# Substitutions in a minibinder against a putative pre-16S rRNA nuclease

The target is a putative pre-16S rRNA nuclease from unclassified Gammaproteobacteria.

Target sequence: MTINKDYLYMSIDFGINKIGFAIGQLITKKATPLKIIYNSKKGINWCDIESLVAEWQPNVIIIGYPYSKVRSSFNKKLDSFIEEITEKYLDSIQIVKFSEILSTEESKVIYSDIRKSQYNIKKKSDLDDLSASVILESWFNENMIR

Starting binder, the first reference: SEELIKKAEKEAIEEIIKDLKELFEEYGLSEKDFKEIAEKVREDFKNGVSLYEIAAKLLDDLEKYPLEVFYQMANYIDVILWDYDIKVDEINQ

The two are predicted to dock like this:
């Protein structure tokens, strides 16, 4: 994997019901929320994901991945997603698992507010697409110092 | 029916508590703290608080623990509520 100021980076916040996307460059150190793609009862909407990736043509995809000894149902689904997206882009896009997500207190607070709002129908949902951008900015911060 | 929906709600609550327990064990967190949070979840459920509000309150209680605990539990809850919503849709057909 290559840290490169000219690369376009896409981040993914995987979820069972929806998948958030953000885009950014290391040189600006900013991530922009891009899209939420909603899953259905039939599974992941790969057609929409492939269209988004084809539109933006990122050099690197960063996927939030907290390591765990317990293989919960969520972790199994996340592993399956990573395996499938890695296979789809094996020779064209570098896929990176990022386990040190939300490393700052600010990013933790932002992510916490986003996730809690998803369960509260009285709270505005305009924050839903920010989670992937928080992940990507966390990754930039961890990789800028080096 | 209402009784089937209430059964599905109770199953979701028990799965949340089970996953929370396993998560606390994985991270070596206090068994006393787990029991206090689990009791709040059960009490809120008994008092008719919605599953979604219970989830929000639970995640609020998890902010003081390592970030990975919050992240993982939020995703575990997503799976549980996804499965619950499917069951409710089937009951209402």

All structures and binding effects are computational predictions, with no experimental measurements behind them.

## 1. Mutant E53R/D60A

Under E53R/D60A, the binder's predicted affinity moves downward. Binder Glu53 has no steady target contact, whereas Asp60 forms a salt bridge with target Lys116. The mutant cannot be placed reliably on the target. Loss of that bridge is a plausible cause, although the two substitutions are not separated.

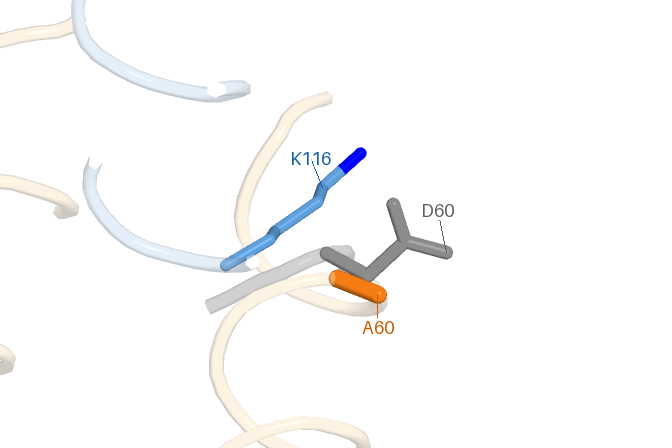
D60A beside target Lys116, with the old side chain gray, the new one orange and target residues blue. These views use one predicted model apiece and draw its polar contacts as dashes; the discussion ignores those that don't recur across predictions.

## 2. Mutant E26W/D60E/N75G

If the binder takes on E26W/D60E/N75G, its engagement with the target is predicted to be impaired. In the reference, binder Glu26 hydrogen-bonds to target Ser68 and the Lys69 backbone, and Asp60 pairs with target Lys116. Binder Asn75 touches target Phe74 and hydrogen-bonds to Arg115. The mutant's position is uncertain. Glu60 keeps its charge, but tryptophan and glycine probably forfeit the other polar contacts, and glycine may loosen helix 4.

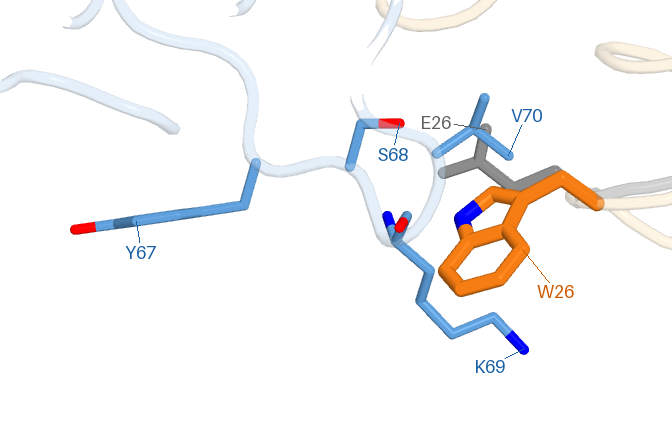
E26W laid onto the reference pose, near target Tyr67, Ser68, Lys69 and Val70.

## 3. Mutant Y27F/V79S

There is reason to expect that Y27F/V79S makes binding stronger. Binder Val79 lies against target Ile16 and Phe74, while Ser79 keeps the Ile16 contact and adds a hydrogen bond to target Asn17. Binder position 27 only grazes the target in either form. The pose shifts, bringing binder Tyr71 onto target Phe74 and drawing Glu26 away from target Ser68. A small hydroxyl side chain at 79 may suit this partly polar surface, though its effect is not isolated. This mutant becomes the reference.

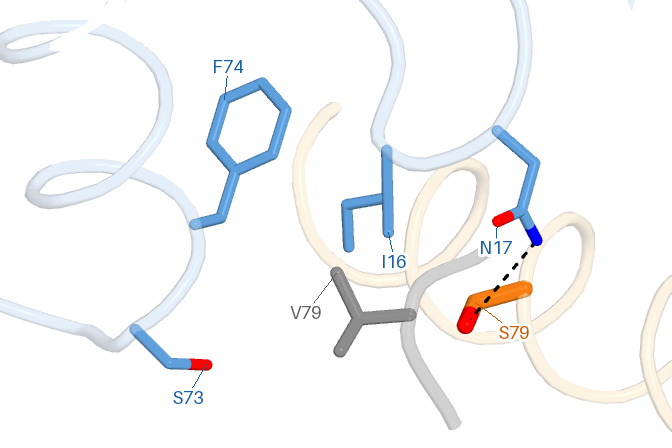
V79S with target Ile16, Asn17, Ser73 and Phe74.

## 4. Mutant A55L/S79L

A55L/S79L yields a binder predicted to grip the target far less firmly than the reference. Binder Ala55 rests against target Tyr119, and Ser79 hydrogen-bonds to target Asn17. No dependable complex emerges for the mutant. Leucine cannot make that hydrogen bond and may crowd either site.

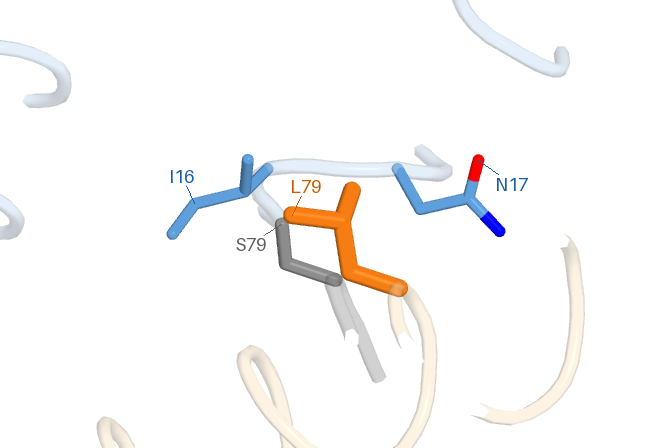
S79L with target Ile16 and Asn17.

## 5. Mutant Y71R/Q72D/Y76F

As modelled, Y71R/Q72D/Y76F may well bind more tightly than the reference. Binder Tyr71 hydrogen-bonds to target Asp13 and the Phe14 backbone, and touches Pro66, Phe74 and Tyr111. Arg71 keeps the Tyr111 contact and forms a salt bridge with target Glu100, suggesting that a cation suits this acidic patch.

Binder Asp72 trades glutamine's hydrogen bonds with target Ser72 and Asn75 for bonds to Ser68 and the backbone of Tyr67 and Ser68. Binder Phe76 leaves target Ile16 and covers Val70, Ser72 and Phe74. In the shifted pose, binder Asp19, Glu22 and Leu23 reach the target's Val70–Ser72 loop, while binder Asp60 loses its salt bridge. All three substitutions pass into the new reference.

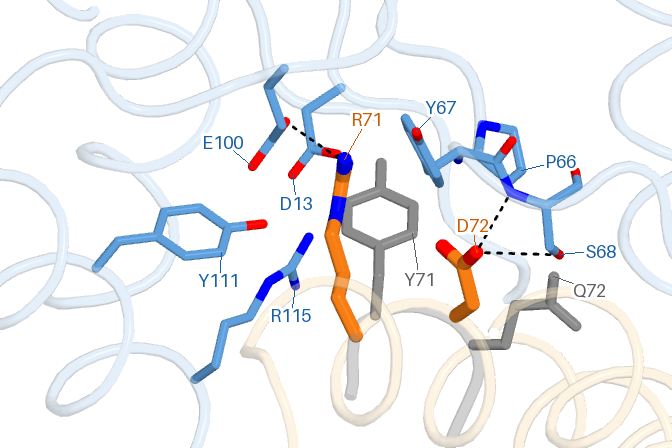
Y71R and Q72D among target residues including Asp13, Tyr67, Ser68, Glu100 and Tyr111.

## 6. Mutant A74F/F76M/D83Q

Under A74F/F76M/D83Q, predicted affinity drops sharply. In the reference, the backbone of binder Ala74 hydrogen-bonds to target Tyr119, Phe76 covers target Val70, Ser72 and Phe74, and binder Asp83 forms a salt bridge with target Lys77. The mutant's contacts are unresolved, but losing both an aromatic ring and a charge pair could explain the decline.

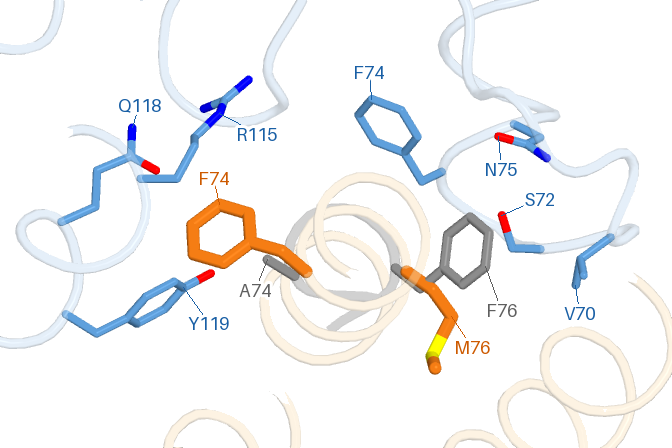
A74F and F76M laid onto the reference pose, near target Val70, Ser72, Phe74, Arg115 and Tyr119.

## 7. Mutant R71W/D72F

If the binder takes on R71W/D72F, its engagement is expected to be severely impaired. Binder Trp71 meets target Pro66, Ile101, Tyr111 and Ile135 but gives up the Glu100 salt bridge. Binder Phe72 touches target Phe74 in place of the hydrogen bonds to Tyr67 and Ser68. The pose moves, and binder Asp19, Glu22 and Leu23 lose their loop contacts. Added nonpolar contact apparently does not repay these losses, even with the binder's Asp60 salt bridge restored.

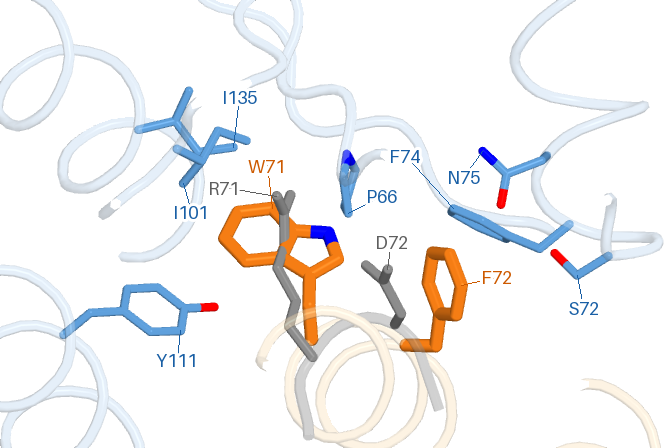
R71W and D72F with target Pro66, Phe74, Ile101, Tyr111 and Ile135.

## 8. Mutant L67M/N75T/F76G

There is reason to expect that L67M/N75T/F76G makes binding much weaker. Binder Leu67 sits against target Leu102 and Tyr111, while binder Asn75 and Phe76 both meet target Phe74. The mutant has no trustworthy bound model. Glycine removes a broad packing surface and, like threonine, may destabilize helix 4.

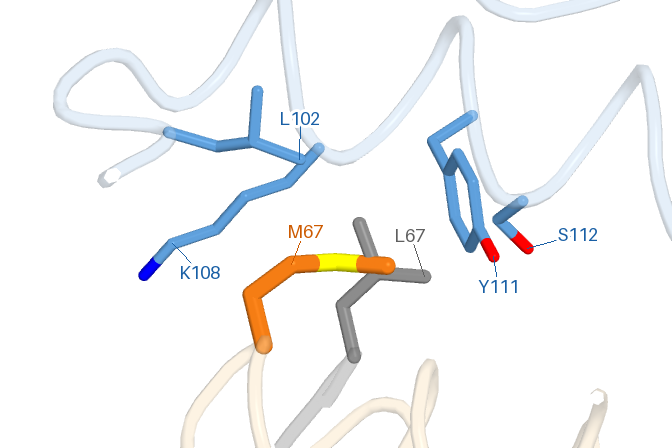
L67M with target Leu102, Lys108, Tyr111 and Ser112.

## 9. Mutant N75V/D83T

N75V/D83T yields a binder with a much looser predicted grip than the reference. Binder Asn75 contacts target Phe74, and Asp83 pairs with target Lys77. The new contacts cannot be assigned. Threonine lacks the charge for that pairing, and two β-branched residues may strain the helix.

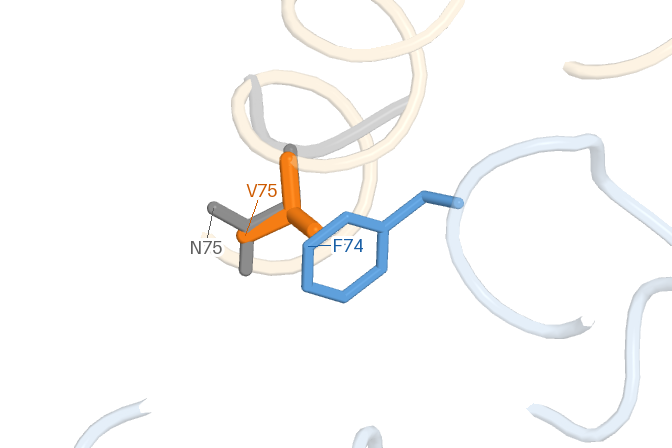
N75V laid onto the reference pose, beside target Phe74.

## 10. Mutant K18M/L67S/D83T

The K18M/L67S/D83T mutant is predicted to bind far less tightly than the reference. Binder Lys18 only brushes target Arg71, so the likelier costs are the nonpolar contact of binder Leu67 with target Leu102 and Tyr111 and, again, the salt bridge from binder Asp83. No reliable pose is available to check this.

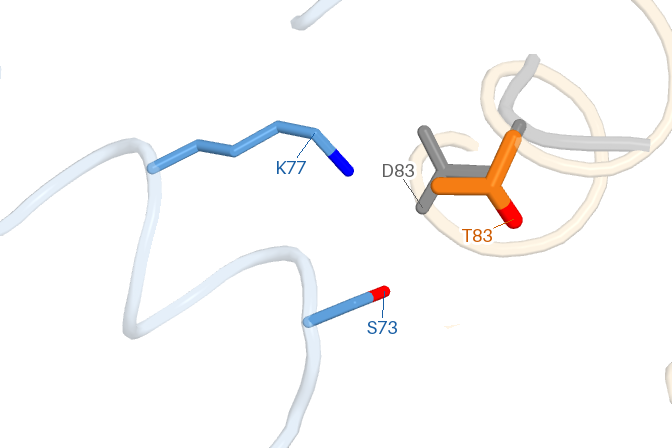
D83T laid onto the reference pose, near target Ser73 and Lys77.

## 11. Mutant F27Y/D72Q

Under F27Y/D72Q, predicted affinity moves upward. Binder Gln72 keeps aspartate's contact with target Pro66 and its hydrogen bond to Ser68, but not the backbone bonds. Binder Tyr27 loses the contact that phenylalanine makes with target Tyr67. These local changes do not explain the gain, which may arise elsewhere: binder Glu22 now hydrogen-bonds to the backbone of target Arg71, Glu26 bonds to target Ser68, and Phe76 reaches target Asn75. Both substitutions restore starting residues, and the mutant becomes the reference.

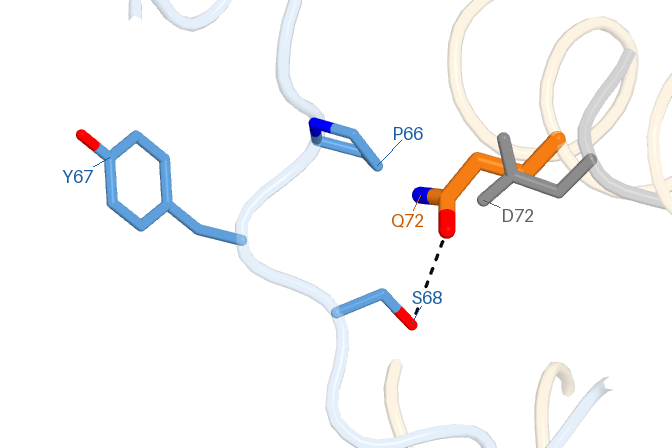
D72Q with target Pro66, Tyr67 and Ser68.

## 12. Mutant F76E/W82I

For F76E/W82I, the affinity prediction is sharply down. Binder Phe76 spans target Val70, Ser72, Phe74 and Asn75, and binder Trp82 spans target Ile16, Asn17, Asn39 and Ser40. The mutant settles into no clear pose. It probably loses much of both packing surfaces while putting a charge beside nonpolar residues.

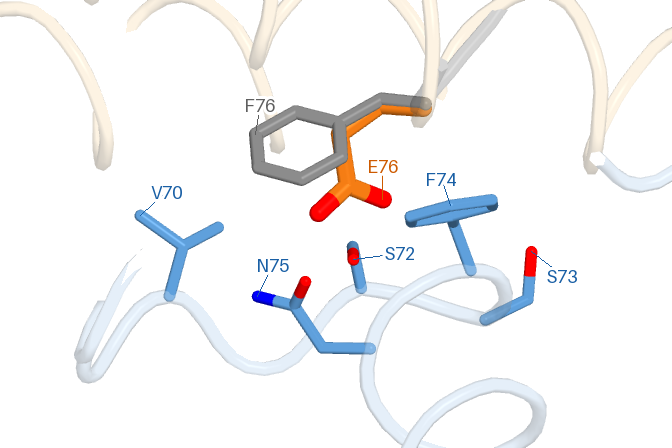
F76E laid onto the reference pose, near target Val70, Ser72, Phe74 and Asn75.

## 13. Mutant A74W/D78E

Under A74W/D78E, predicted affinity hardly moves. Binder Ala74 only skims target Tyr119, whereas Trp74 leans on target Lys124. Binder Glu78 keeps the contact with target Ile16 and exchanges a hydrogen bond to Tyr119 for a salt bridge with Lys124. The shifted pose takes binder Phe76 off target Phe74 and Asn75, so gains and losses may cancel. The reference is retained.

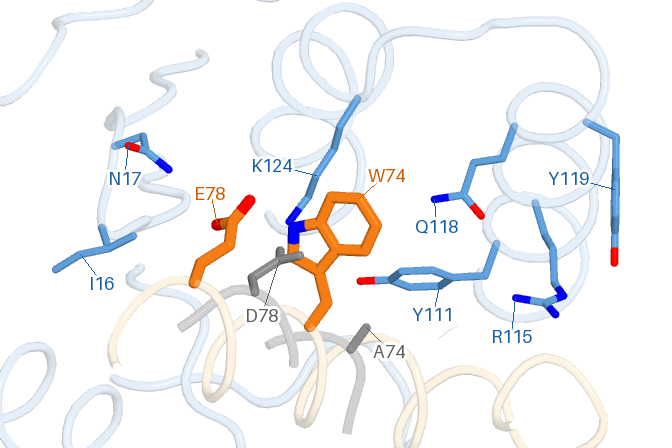
D78E and A74W among target residues including Ile16, Tyr119 and Lys124.

## 14. Mutant L23V/F70A/Q72K

If the binder takes on L23V/F70A/Q72K, its modelled engagement is impaired. The shorter binder Val23 scarcely reaches target Val70, and Ala70 loses phenylalanine's contact with target Arg115. Binder Lys72 only grazes target Pro66, Tyr67 and Ser68, without glutamine's hydrogen bond. A new salt bridge from binder Glu63 to target Arg115 seems insufficient to compensate.

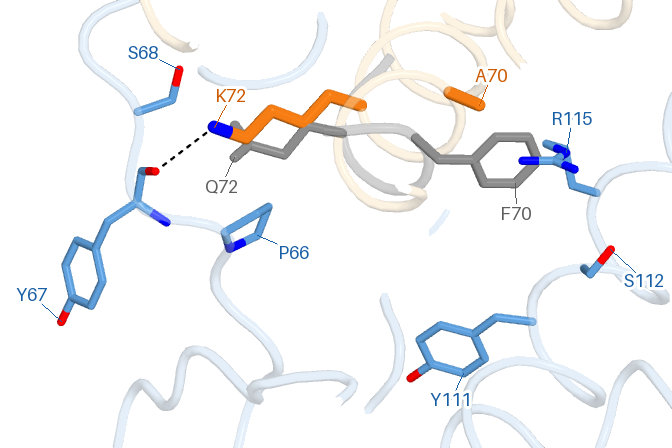
Q72K and F70A among target residues including Pro66, Tyr67, Ser68 and Arg115.

## 15. Mutant S79Q/D89W

There is reason to expect that S79Q/D89W makes binding much weaker. In the current reference, binder Ser79 hydrogen-bonds to target Ser73, Lys77 and the Phe74 backbone, and binder Asp89 forms a salt bridge with target Lys41. The mutant's placement is doubtful. Glutamine may be too long for serine's niche, and tryptophan cannot keep the bridge.

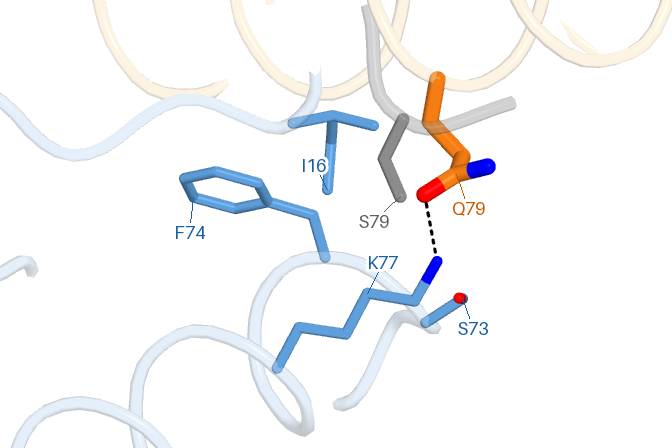
S79Q with target Ile16, Ser73, Phe74 and Lys77.

## 16. Mutant D19L/A74S/D89E

D19L/A74S/D89E yields a binder predicted to grip less firmly than the reference. The substituted sites do not show why: binder Leu19 still touches target Ser72, Glu89 still pairs with target Lys41, and Ser74 gains a backbone hydrogen bond to target Tyr119. The cost may be indirect. Despite some new contacts elsewhere, binder Glu22 loses its bond to target Arg71, and Phe76 leaves target Phe74 and Asn75.

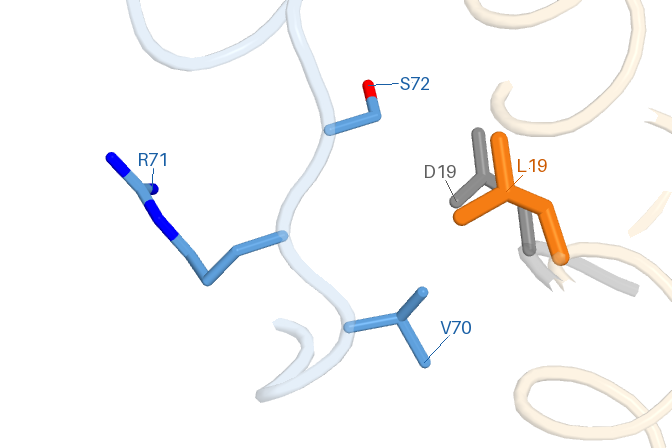
D19L with target Val70, Arg71 and Ser72.

## 17. Mutant A74D/D83Y

The A74D/D83Y mutant is predicted to bind far less tightly than the reference. Binder Ala74 lies just beside target Tyr119, and Asp83 pairs with target Lys77. No convincing complex is obtained. Tyrosine cannot form that salt bridge, and aspartate at 74 may be costly to shield from water.

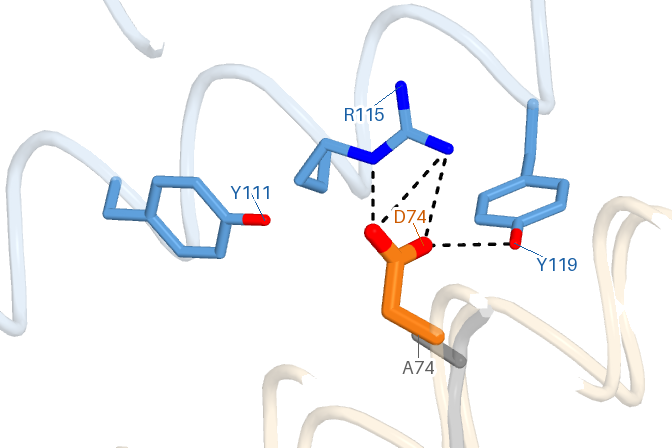
A74D with target Tyr111, Arg115 and Tyr119.

## The best design and what the target favors

Mutant 11 is the best design overall. It differs from the start by Y71R/Y76F/V79S and is predicted to bind far better.

Final binder: SEELIKKAEKEAIEEIIKDLKELFEEYGLSEKDFKEIAEKVREDFKNGVSLYEIAAKLLDDLEKYPLEVFRQMANFIDSILWDYDIKVDEINQ

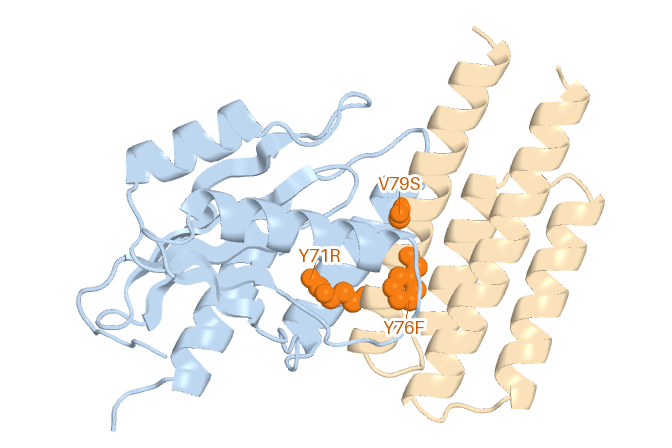
The final complex, with the target pale blue, the binder pale orange and side chains that differ from the start as orange spheres.

Because every mutant combines substitutions, preferences at single positions are inferences. The predictions favor an interface centered on binder helix 4, with aromatic Phe76 against target Val70 and Phe74, and binder Trp82 against target Ile16 and its neighbors. Binder Leu67 and Phe70 extend this packing to target Leu102 and Arg115, while binder Ala55, Leu59 and Ile77 surround target Tyr119.

They also favor complementary charges: binder Arg71 with target Asp13 and Glu100, and binder Glu63, Asp83 and Asp89 with target Lys116, Lys77 and Lys41, respectively. Binder position 79 appears best served by a small hydrogen-bonding side chain. Polar Gln72, Glu22 and Glu26 of the binder hold the target loop from Pro66 to Ser72.

The predictions disfavor designs that remove the aromatic rings at binder positions 70, 76 or 82, put leucine or glutamine at 79, place bulky aromatics at both 71 and 72, or introduce glycine into helix 4. Every mutant that gives up the negative charge at binder position 83 is predicted to bind far more weakly.